# Fitting an antibody Fv to a STAS domain

The surface this binder covers is a patch of helices and neighbouring loops, mixing hydrophobic side chains with polar and charged ones. It belongs to a STAS domain-containing protein from an unclassified Amycolatopsis. All structures and binding effects here are model predictions, and experiments might tell a different story.

Target sequence: MPSHENASAGSSADDSLVVARRHIDGVTVLTVTGEVDLLTVADFTAALGSVPPGPLALDLTGVTFLDSSGINAILRASGKVEAAGDRLLVIADIADETDTVGRPLRLSGADELLTFAPSVTAALARLR

Starting Fv: VH: EVKLHQSGAELVNPGASVKISCKAPGYDFGDSFIEWVKQRPGHGLEWIGEIISLLDKSNYNEKFKDKATFTADTSSNTAYMQLSSLTSDDSAVYYCAKEAFAYWGQGTTVTVSS VL: DIELTQSPSSMYASLGERVTITCKASQDISRFLNWFQQKPGKSPKTLIYHASKLLDGVPSRFSGSGSGQDYSLIISSLEFEDMGIYYCLQGFDYPFTFGGGTKLELK

Predicted structure:
Amino acid sequence: MPSHENASAGSSADDSLVVARRHIDGVTVLTVTGEVDLLTVADFTAALGSVPPGPLALDLTGVTFLDSSGINAILRASGKVEAAGDRLLVIADIADETDTVGRPLRLSGADELLTFAPSVTAALARLR
Amino acid sequence: EVKLHQSGAELVNPGASVKISCKAPGYDFGDSFIEWVKQRPGHGLEWIGEIISLLDKSNYNEKFKDKATFTADTSSNTAYMQLSSLTSDDSAVYYCAKEAFAYWGQGTTVTVSS
Amino acid sequence: DIELTQSPSSMYASLGERVTITCKASQDISRFLNWFQQKPGKSPKTLIYHASKLLDGVPSRFSGSGSGQDYSLIISSLEFEDMGIYYCLQGFDYPFTFGGGTKLELK
Repeated sequence: MPSHENASAGSSADDSLVVARRHIDGVTVLTVTGEVDLLTVADFTAALGSVPPGPLALDLTGVTFLDSSGINAILRASGKVEAAGDRLLVIADIADETDTVGRPLRLSGADELLTFAPSVTAALARLR
Repeated sequence: EVKLHQSGAELVNPGASVKISCKAPGYDFGDSFIEWVKQRPGHGLEWIGEIISLLDKSNYNEKFKDKATFTADTSSNTAYMQLSSLTSDDSAVYYCAKEAFAYWGQGTTVTVSS
Repeated sequence: DIELTQSPSSMYASLGERVTITCKASQDISRFLNWFQQKPGKSPKTLIYHASKLLDGVPSRFSGSGSGQDYSLIISSLEFEDMGIYYCLQGFDYPFTFGGGTKLELK
């Protein structure tokens, strides 16, 4: 057994990210809770890859940390959904300058390629 | 450990330009932001900026905006930094890094002759 | 620019000692903080990511803690191979910035 598994960082990666999937009115809704970072991004990417074809609402309101690896995963998912002729909407408070998700997206410029909704309800109304 | 491979050392005249390459075999640069860093003895470490291939965008430290230019070639999976109008102040070791500075290249020494 | 102030700037320590190095940011950086080690003539090696997360291959004697403006790197029991210079780095806001370094030498 590698000694790294005895460090708290390795075990906390599984505890720090939860992705729930729902299918509502022809739209897949992914609700993400916890930290999206280098240690969890593989699990996040796998969850995004498991989404069936069709419109996607990505609910990031429960995300407590987002770094460049997570931003890259969101951008790749957006590109894949759009290449298939569907839409991806991100649920996050992009207007709040201190928002845990909105701030890193604006800082990097990733927000310029993404489309946002204020809530899952609003996203569903736009994706139906 | 991810290994970033940079181009070799450069000895150049003042006023010239150099282009430093950074490659991560087996990795797609579209999967990460690529960071560039300058290190001089006695001056510490300085962030030059980053290139984000999926956005076709570079973010520069204002201090270096007229000195450095980033490009990337996704077909060869290689990022580049060009340094222009070189002076003795540009003599340094230059690093690339990825994954929010989790992984670093070996460094490229640039020496600007007097 | 966000300033990172490392303390101490240098120190001597004995094998087996617990070593603590601090990094204070001029504002809240929300745990966007890395610690890395650099040995003479070598490239940096990142030890701690996101304030407290160890990268693969980093010995478990290293740990990181902190939030807001105050962060620490701890070596629980110093080994000979731990000599070098330790830096913190914030990735919270542009320009990203580095601490001035802490040189760790054997007593």

Numbering runs sequentially along each chain rather than by an antibody scheme. Binder residues are labelled heavy-chain or light-chain, and each round builds on the running best.

## Round 1: light-chain D56H

The predicted affinity of the light-chain D56H variant, set against the running best, comes out about even. The aspartate in CDR-L2 only grazes target H4, and histidine finds no lasting partner, so there seems little at stake here. The swap is not kept.

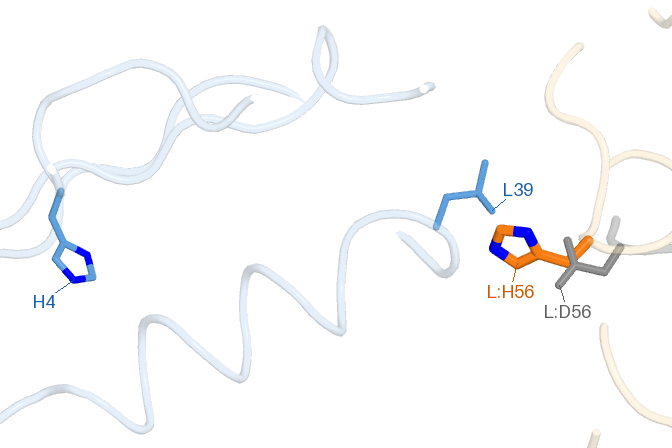
Light-chain D56H with target H4 and L39, showing the old side chain in gray, the new one in orange and target residues in blue. Each close-up shows one of several predicted models, with close polar atoms joined by dashes; some don't hold up in repeat predictions, and the text doesn't count them.

## Round 2: heavy-chain K57L

The heavy-chain K57L variant is expected to bind more weakly than the running best. In CDR-H2, leucine settles against target G109, which lysine only brushed. However, heavy-chain F33 loses target S68 and I71, and heavy-chain I52 loses target S108. Those losses probably outweigh the gains, which include light-chain Y94 reaching target S108. Lysine stays.

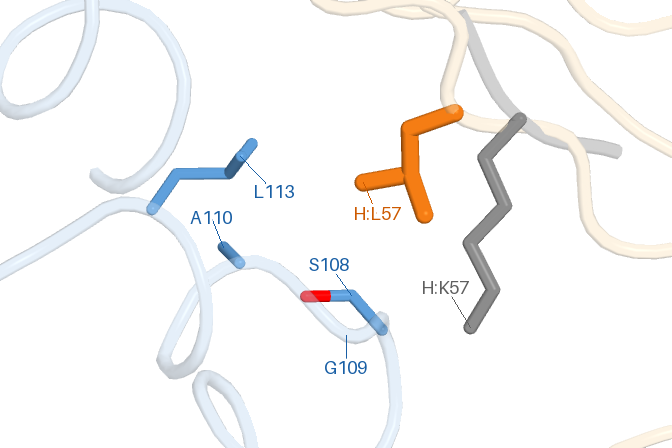
Heavy-chain K57L with target S108, G109, A110 and L113.

## Round 3: heavy-chain D28R and G30S

For heavy-chain D28R with G30S, modelled binding is steady. In CDR-H1, the swaps trade a faint contact with target R76 for a like charge close to it, and lose a glancing touch on target N72. Repulsion might be expected to hurt, but this edge of the interface is perhaps loose enough to absorb it. Neither swap is kept.

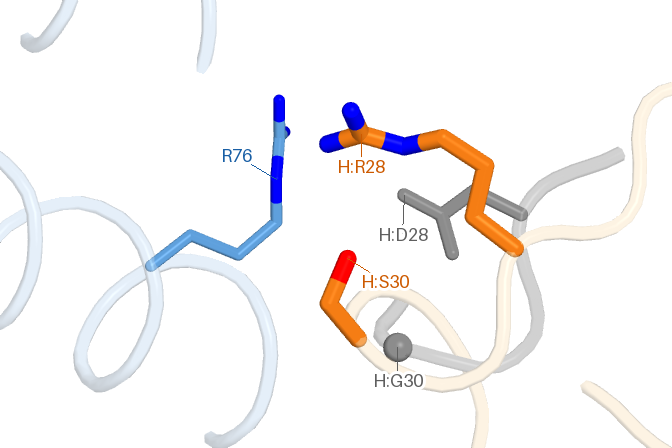
Heavy-chain D28R and G30S with target R76, the old binder overlaid on the new pose.

## Round 4: heavy-chain I34T and light-chain G91S

Bottom line on heavy-chain I34T with light-chain G91S: improved predicted binding. Neither position, in CDR-H1 and CDR-L3 respectively, holds the target before or after, so contacts do not explain it. Each adjoins an interface residue and might adjust its loop, but their effects cannot be separated. Both join the running best.

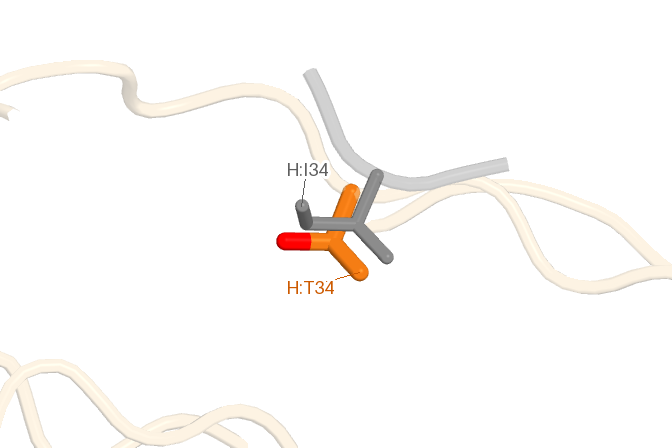
Heavy-chain I34T, with no target residue near enough to draw.

## Round 5: heavy-chain A100Y

What heavy-chain A100Y does in the model is reduce binding sharply. The CDR-H3 alanine sits lightly against target D67 and S68. Tyrosine presses on both and makes a backbone hydrogen bond to S68, while heavy-chain L54 and Y103 pick up contacts too. But light-chain H50 loses its hydrogen bond to target D37. I suspect the ring is too bulky here and unsettles the surrounding fit. Alanine stays.

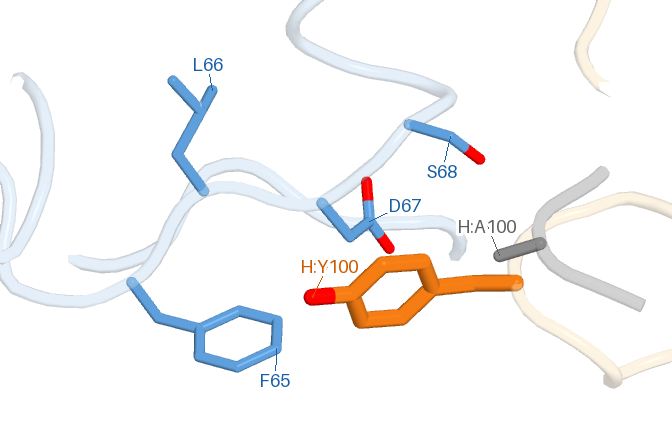
Heavy-chain A100Y with target F65, L66, D67 and S68.

## Round 6: heavy-chain E99L

The computed affinity of the heavy-chain E99L variant comes out ahead of the running best. The CDR-H3 glutamate lay against target L38, and leucine actually touches it less. The likely benefit is removing a charge from beside a hydrophobic side chain, where it is costly to shed water.

Elsewhere, heavy-chain F33 reaches target N72. Two starting contacts also return: the salt bridge from heavy-chain D31 to target R76, and light-chain K53 against target L39. The swap is carried forward.

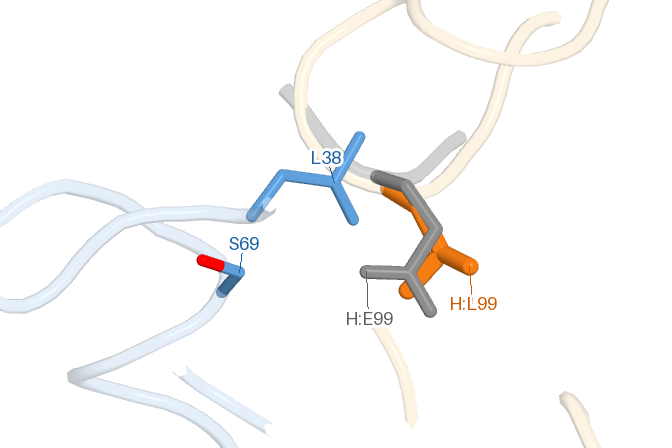
Heavy-chain E99L with target L38 and S69.

## Round 7: light-chain Y49N and F92Y

The variant with light-chain Y49N and F92Y is predicted to bind more strongly than the running best. At framework position 49, asparagine keeps target L38 but gives up the tyrosine's contact with target D37 and hydrogen bond to target D67. In CDR-L3, the new tyrosine retains the packing and backbone hydrogen bond to target R103 and adds another hydrogen bond, presumably through its hydroxyl.

Heavy-chain S32 now hydrogen-bonds to target N72, heavy-chain A102 meets target L38, and light-chain H50 leans on target D37, although heavy-chain D31 loses its salt bridge. The credit cannot be divided, and both swaps are kept.

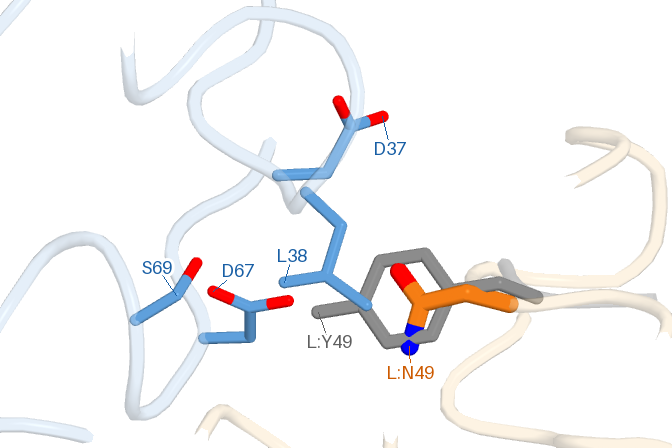
Light-chain Y49N with target D37, L38, D67 and S69.

## Round 8: heavy-chain K57L and light-chain Y92F

For heavy-chain K57L with light-chain Y92F, predicted binding is lower. This time lysine is the one resting on target G109, and leucine only skims it. Phenylalanine drops the extra hydrogen bond to target R103. Since K57L already fared badly alone, this does not establish what the hydroxyl is worth. Both swaps are discarded.

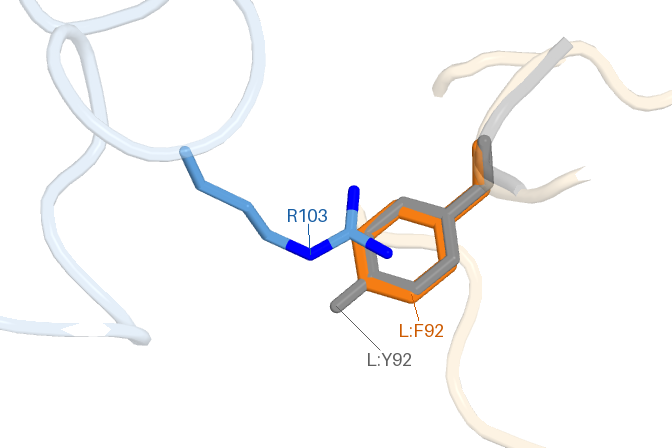
Light-chain Y92F with target R103.

## Round 9: heavy-chain L55P

Bottom line on heavy-chain L55P: poorer modelled binding. This CDR-H2 leucine fills a largely hydrophobic patch made of target L75, G109, A110 and L113. Proline keeps only L113, and neighbouring heavy-chain L54 also loses target L75. A shorter side chain and a constrained backbone plausibly both contribute. Leucine stays.

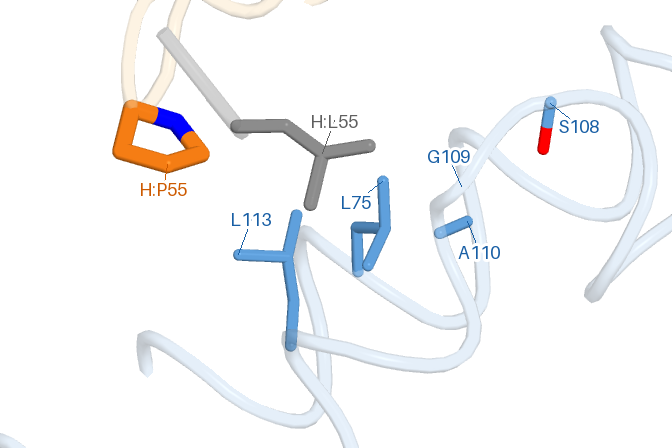
Heavy-chain L55P with target L75, S108, G109, A110 and L113.

## Round 10: heavy-chain F33V

What heavy-chain F33V does, basically, is cut predicted binding steeply. The CDR-H1 ring spans target S68, I71, N72 and S108, whereas valine scarcely reaches N72. Heavy-chain K57 trades its contact with target G109 for a hydrogen bond to the target S108 backbone, apparently little compensation for the vacated space. The swap is dropped.

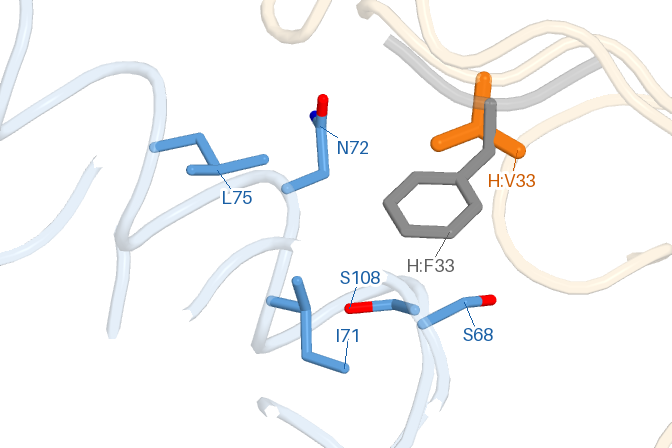
Heavy-chain F33V with target S68, I71, N72, L75 and S108.

## Round 11: heavy-chain L54W and light-chain R31W

The predicted affinity of the variant with heavy-chain L54W and light-chain R31W falls behind the running best. The CDR-H2 tryptophan keeps target L75 and R76 and adds N72. In CDR-L1, old and new side chains alike just graze target F65. The contacts do not explain the decline, and either swap could be responsible. Neither is kept.

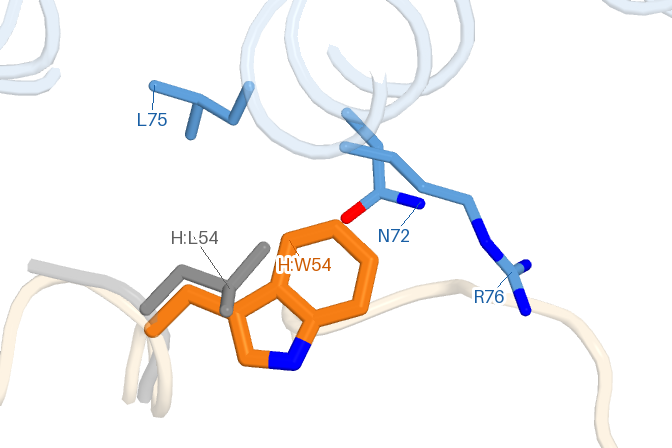
Heavy-chain L54W with target N72, L75 and R76.

## Round 12: heavy-chain D28E

The heavy-chain D28E variant is expected to bind on par with the running best. The longer acid loses the faint contact with target R76 and forms no salt bridge. Together with round 3, this suggests that charge matters little at this position. Aspartate stays.

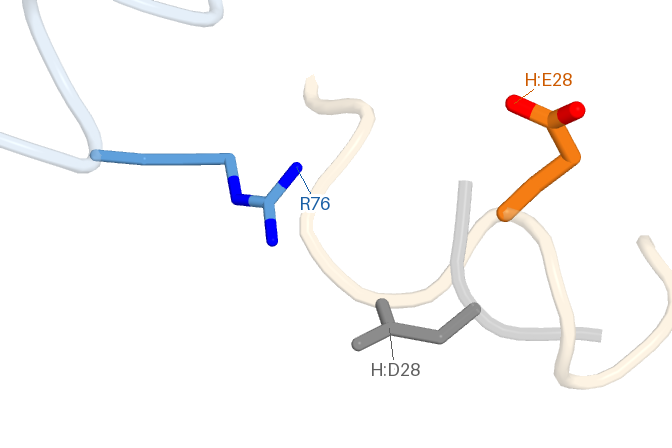
Heavy-chain D28E with target R76.

## Round 13: light-chain Y94G

For light-chain Y94G, computed binding is lower. The CDR-L3 tyrosine covers target L107, which glycine can hardly reach. Light-chain F96 takes up contact with that leucine, but seemingly cannot replace the lost ring, and glycine may also loosen the loop. Tyrosine stays.

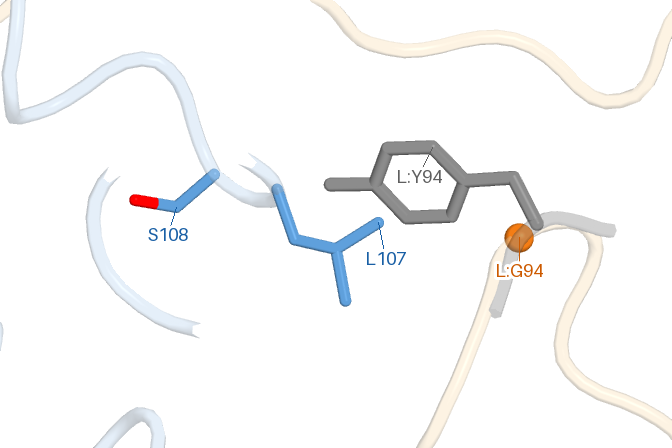
Light-chain Y94G with target L107 and S108.

## Round 14: heavy-chain G30A and F33L

Bottom line on heavy-chain G30A with F33L: much poorer predicted binding. Alanine loses the glycine's fleeting contacts with target N72 and R76, and leucine retains only target S68 of the ring's partners. Heavy-chain S32 loses its hydrogen bond to target N72, though heavy-chain D31 regains its salt bridge. Given round 10, the missing ring is the likelier cause, but G30A may contribute. Both are discarded.

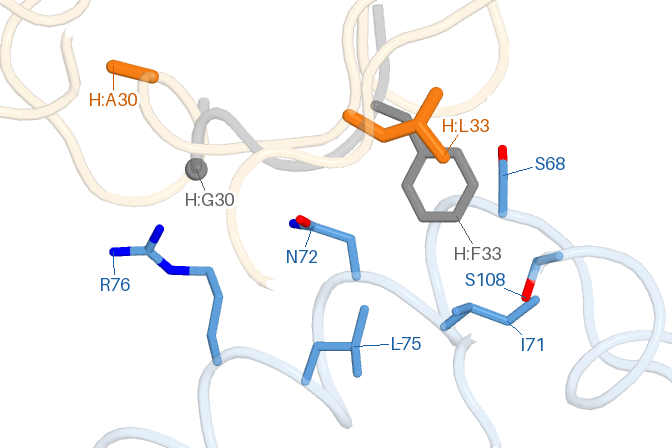
Heavy-chain F33L and G30A with target S68, I71, N72, L75, R76 and S108.

## Round 15: heavy-chain S32T and L54W

What heavy-chain S32T with L54W does in the model is reduce binding heavily. Threonine keeps the hydrogen bond to target N72 and adds a backbone one. Tryptophan, however, leaves target L75 and R76 for G79, and heavy-chain L55 loses target L75 and A110. CDR-H2 appears displaced from its hydrophobic patch. Tryptophan held its place in round 11, so the combination may be the trouble. Neither swap is kept.

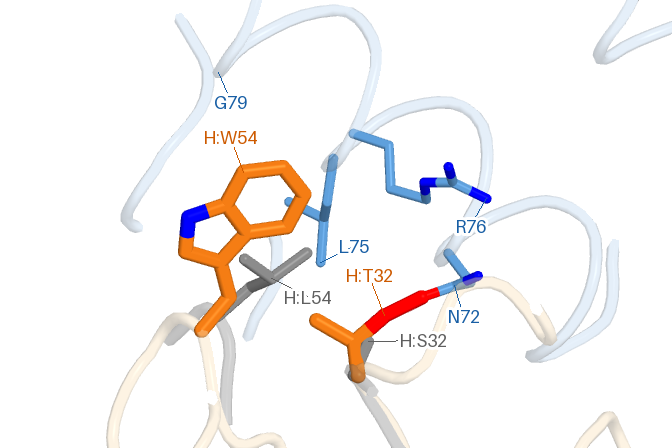
Heavy-chain L54W and S32T with target N72, L75, R76 and G79.

## The resulting design

The best design comes from round 7 and carries heavy-chain I34T and E99L with light-chain Y49N, G91S and F92Y. It is predicted to bind far better than the start, with a confidently modelled interface.

Final Fv: VH: EVKLHQSGAELVNPGASVKISCKAPGYDFGDSFTEWVKQRPGHGLEWIGEIISLLDKSNYNEKFKDKATFTADTSSNTAYMQLSSLTSDDSAVYYCAKLAFAYWGQGTTVTVSS VL: DIELTQSPSSMYASLGERVTITCKASQDISRFLNWFQQKPGKSPKTLINHASKLLDGVPSRFSGSGSGQDYSLIISSLEFEDMGIYYCLQSYDYPFTFGGGTKLELK

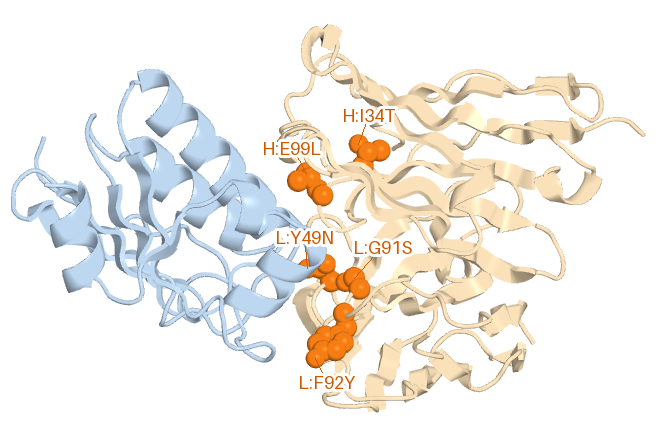
The final complex, with the target in pale blue, the binder in pale orange and side chains that differ from the start as orange spheres.

## What this target wants

On the helical side, the predictions favor an aromatic ring at heavy-chain 33 across target S68, I71, N72 and S108, leucines at heavy-chain 54 and 55 around target L75, and lysine at heavy-chain 57. Near target L38 and S68, they favor an uncharged side chain at heavy-chain 99 and a small one at 100.

Light-chain 94 does better with a ring over target L107. Light-chain Y92 and D93 hold target R103, while light-chain H50 and K53 engage the acidic target E35 and D37, although these polar contacts are never tested in isolation.

The predictions argue against shrinking those aromatic rings, putting proline at heavy-chain 55 or crowding heavy-chain 100, and less firmly against tryptophan at heavy-chain 54. Charge changes at heavy-chain 28 and light-chain 56 appear to offer little, and extra contacts are a poor bargain when they unseat existing ones.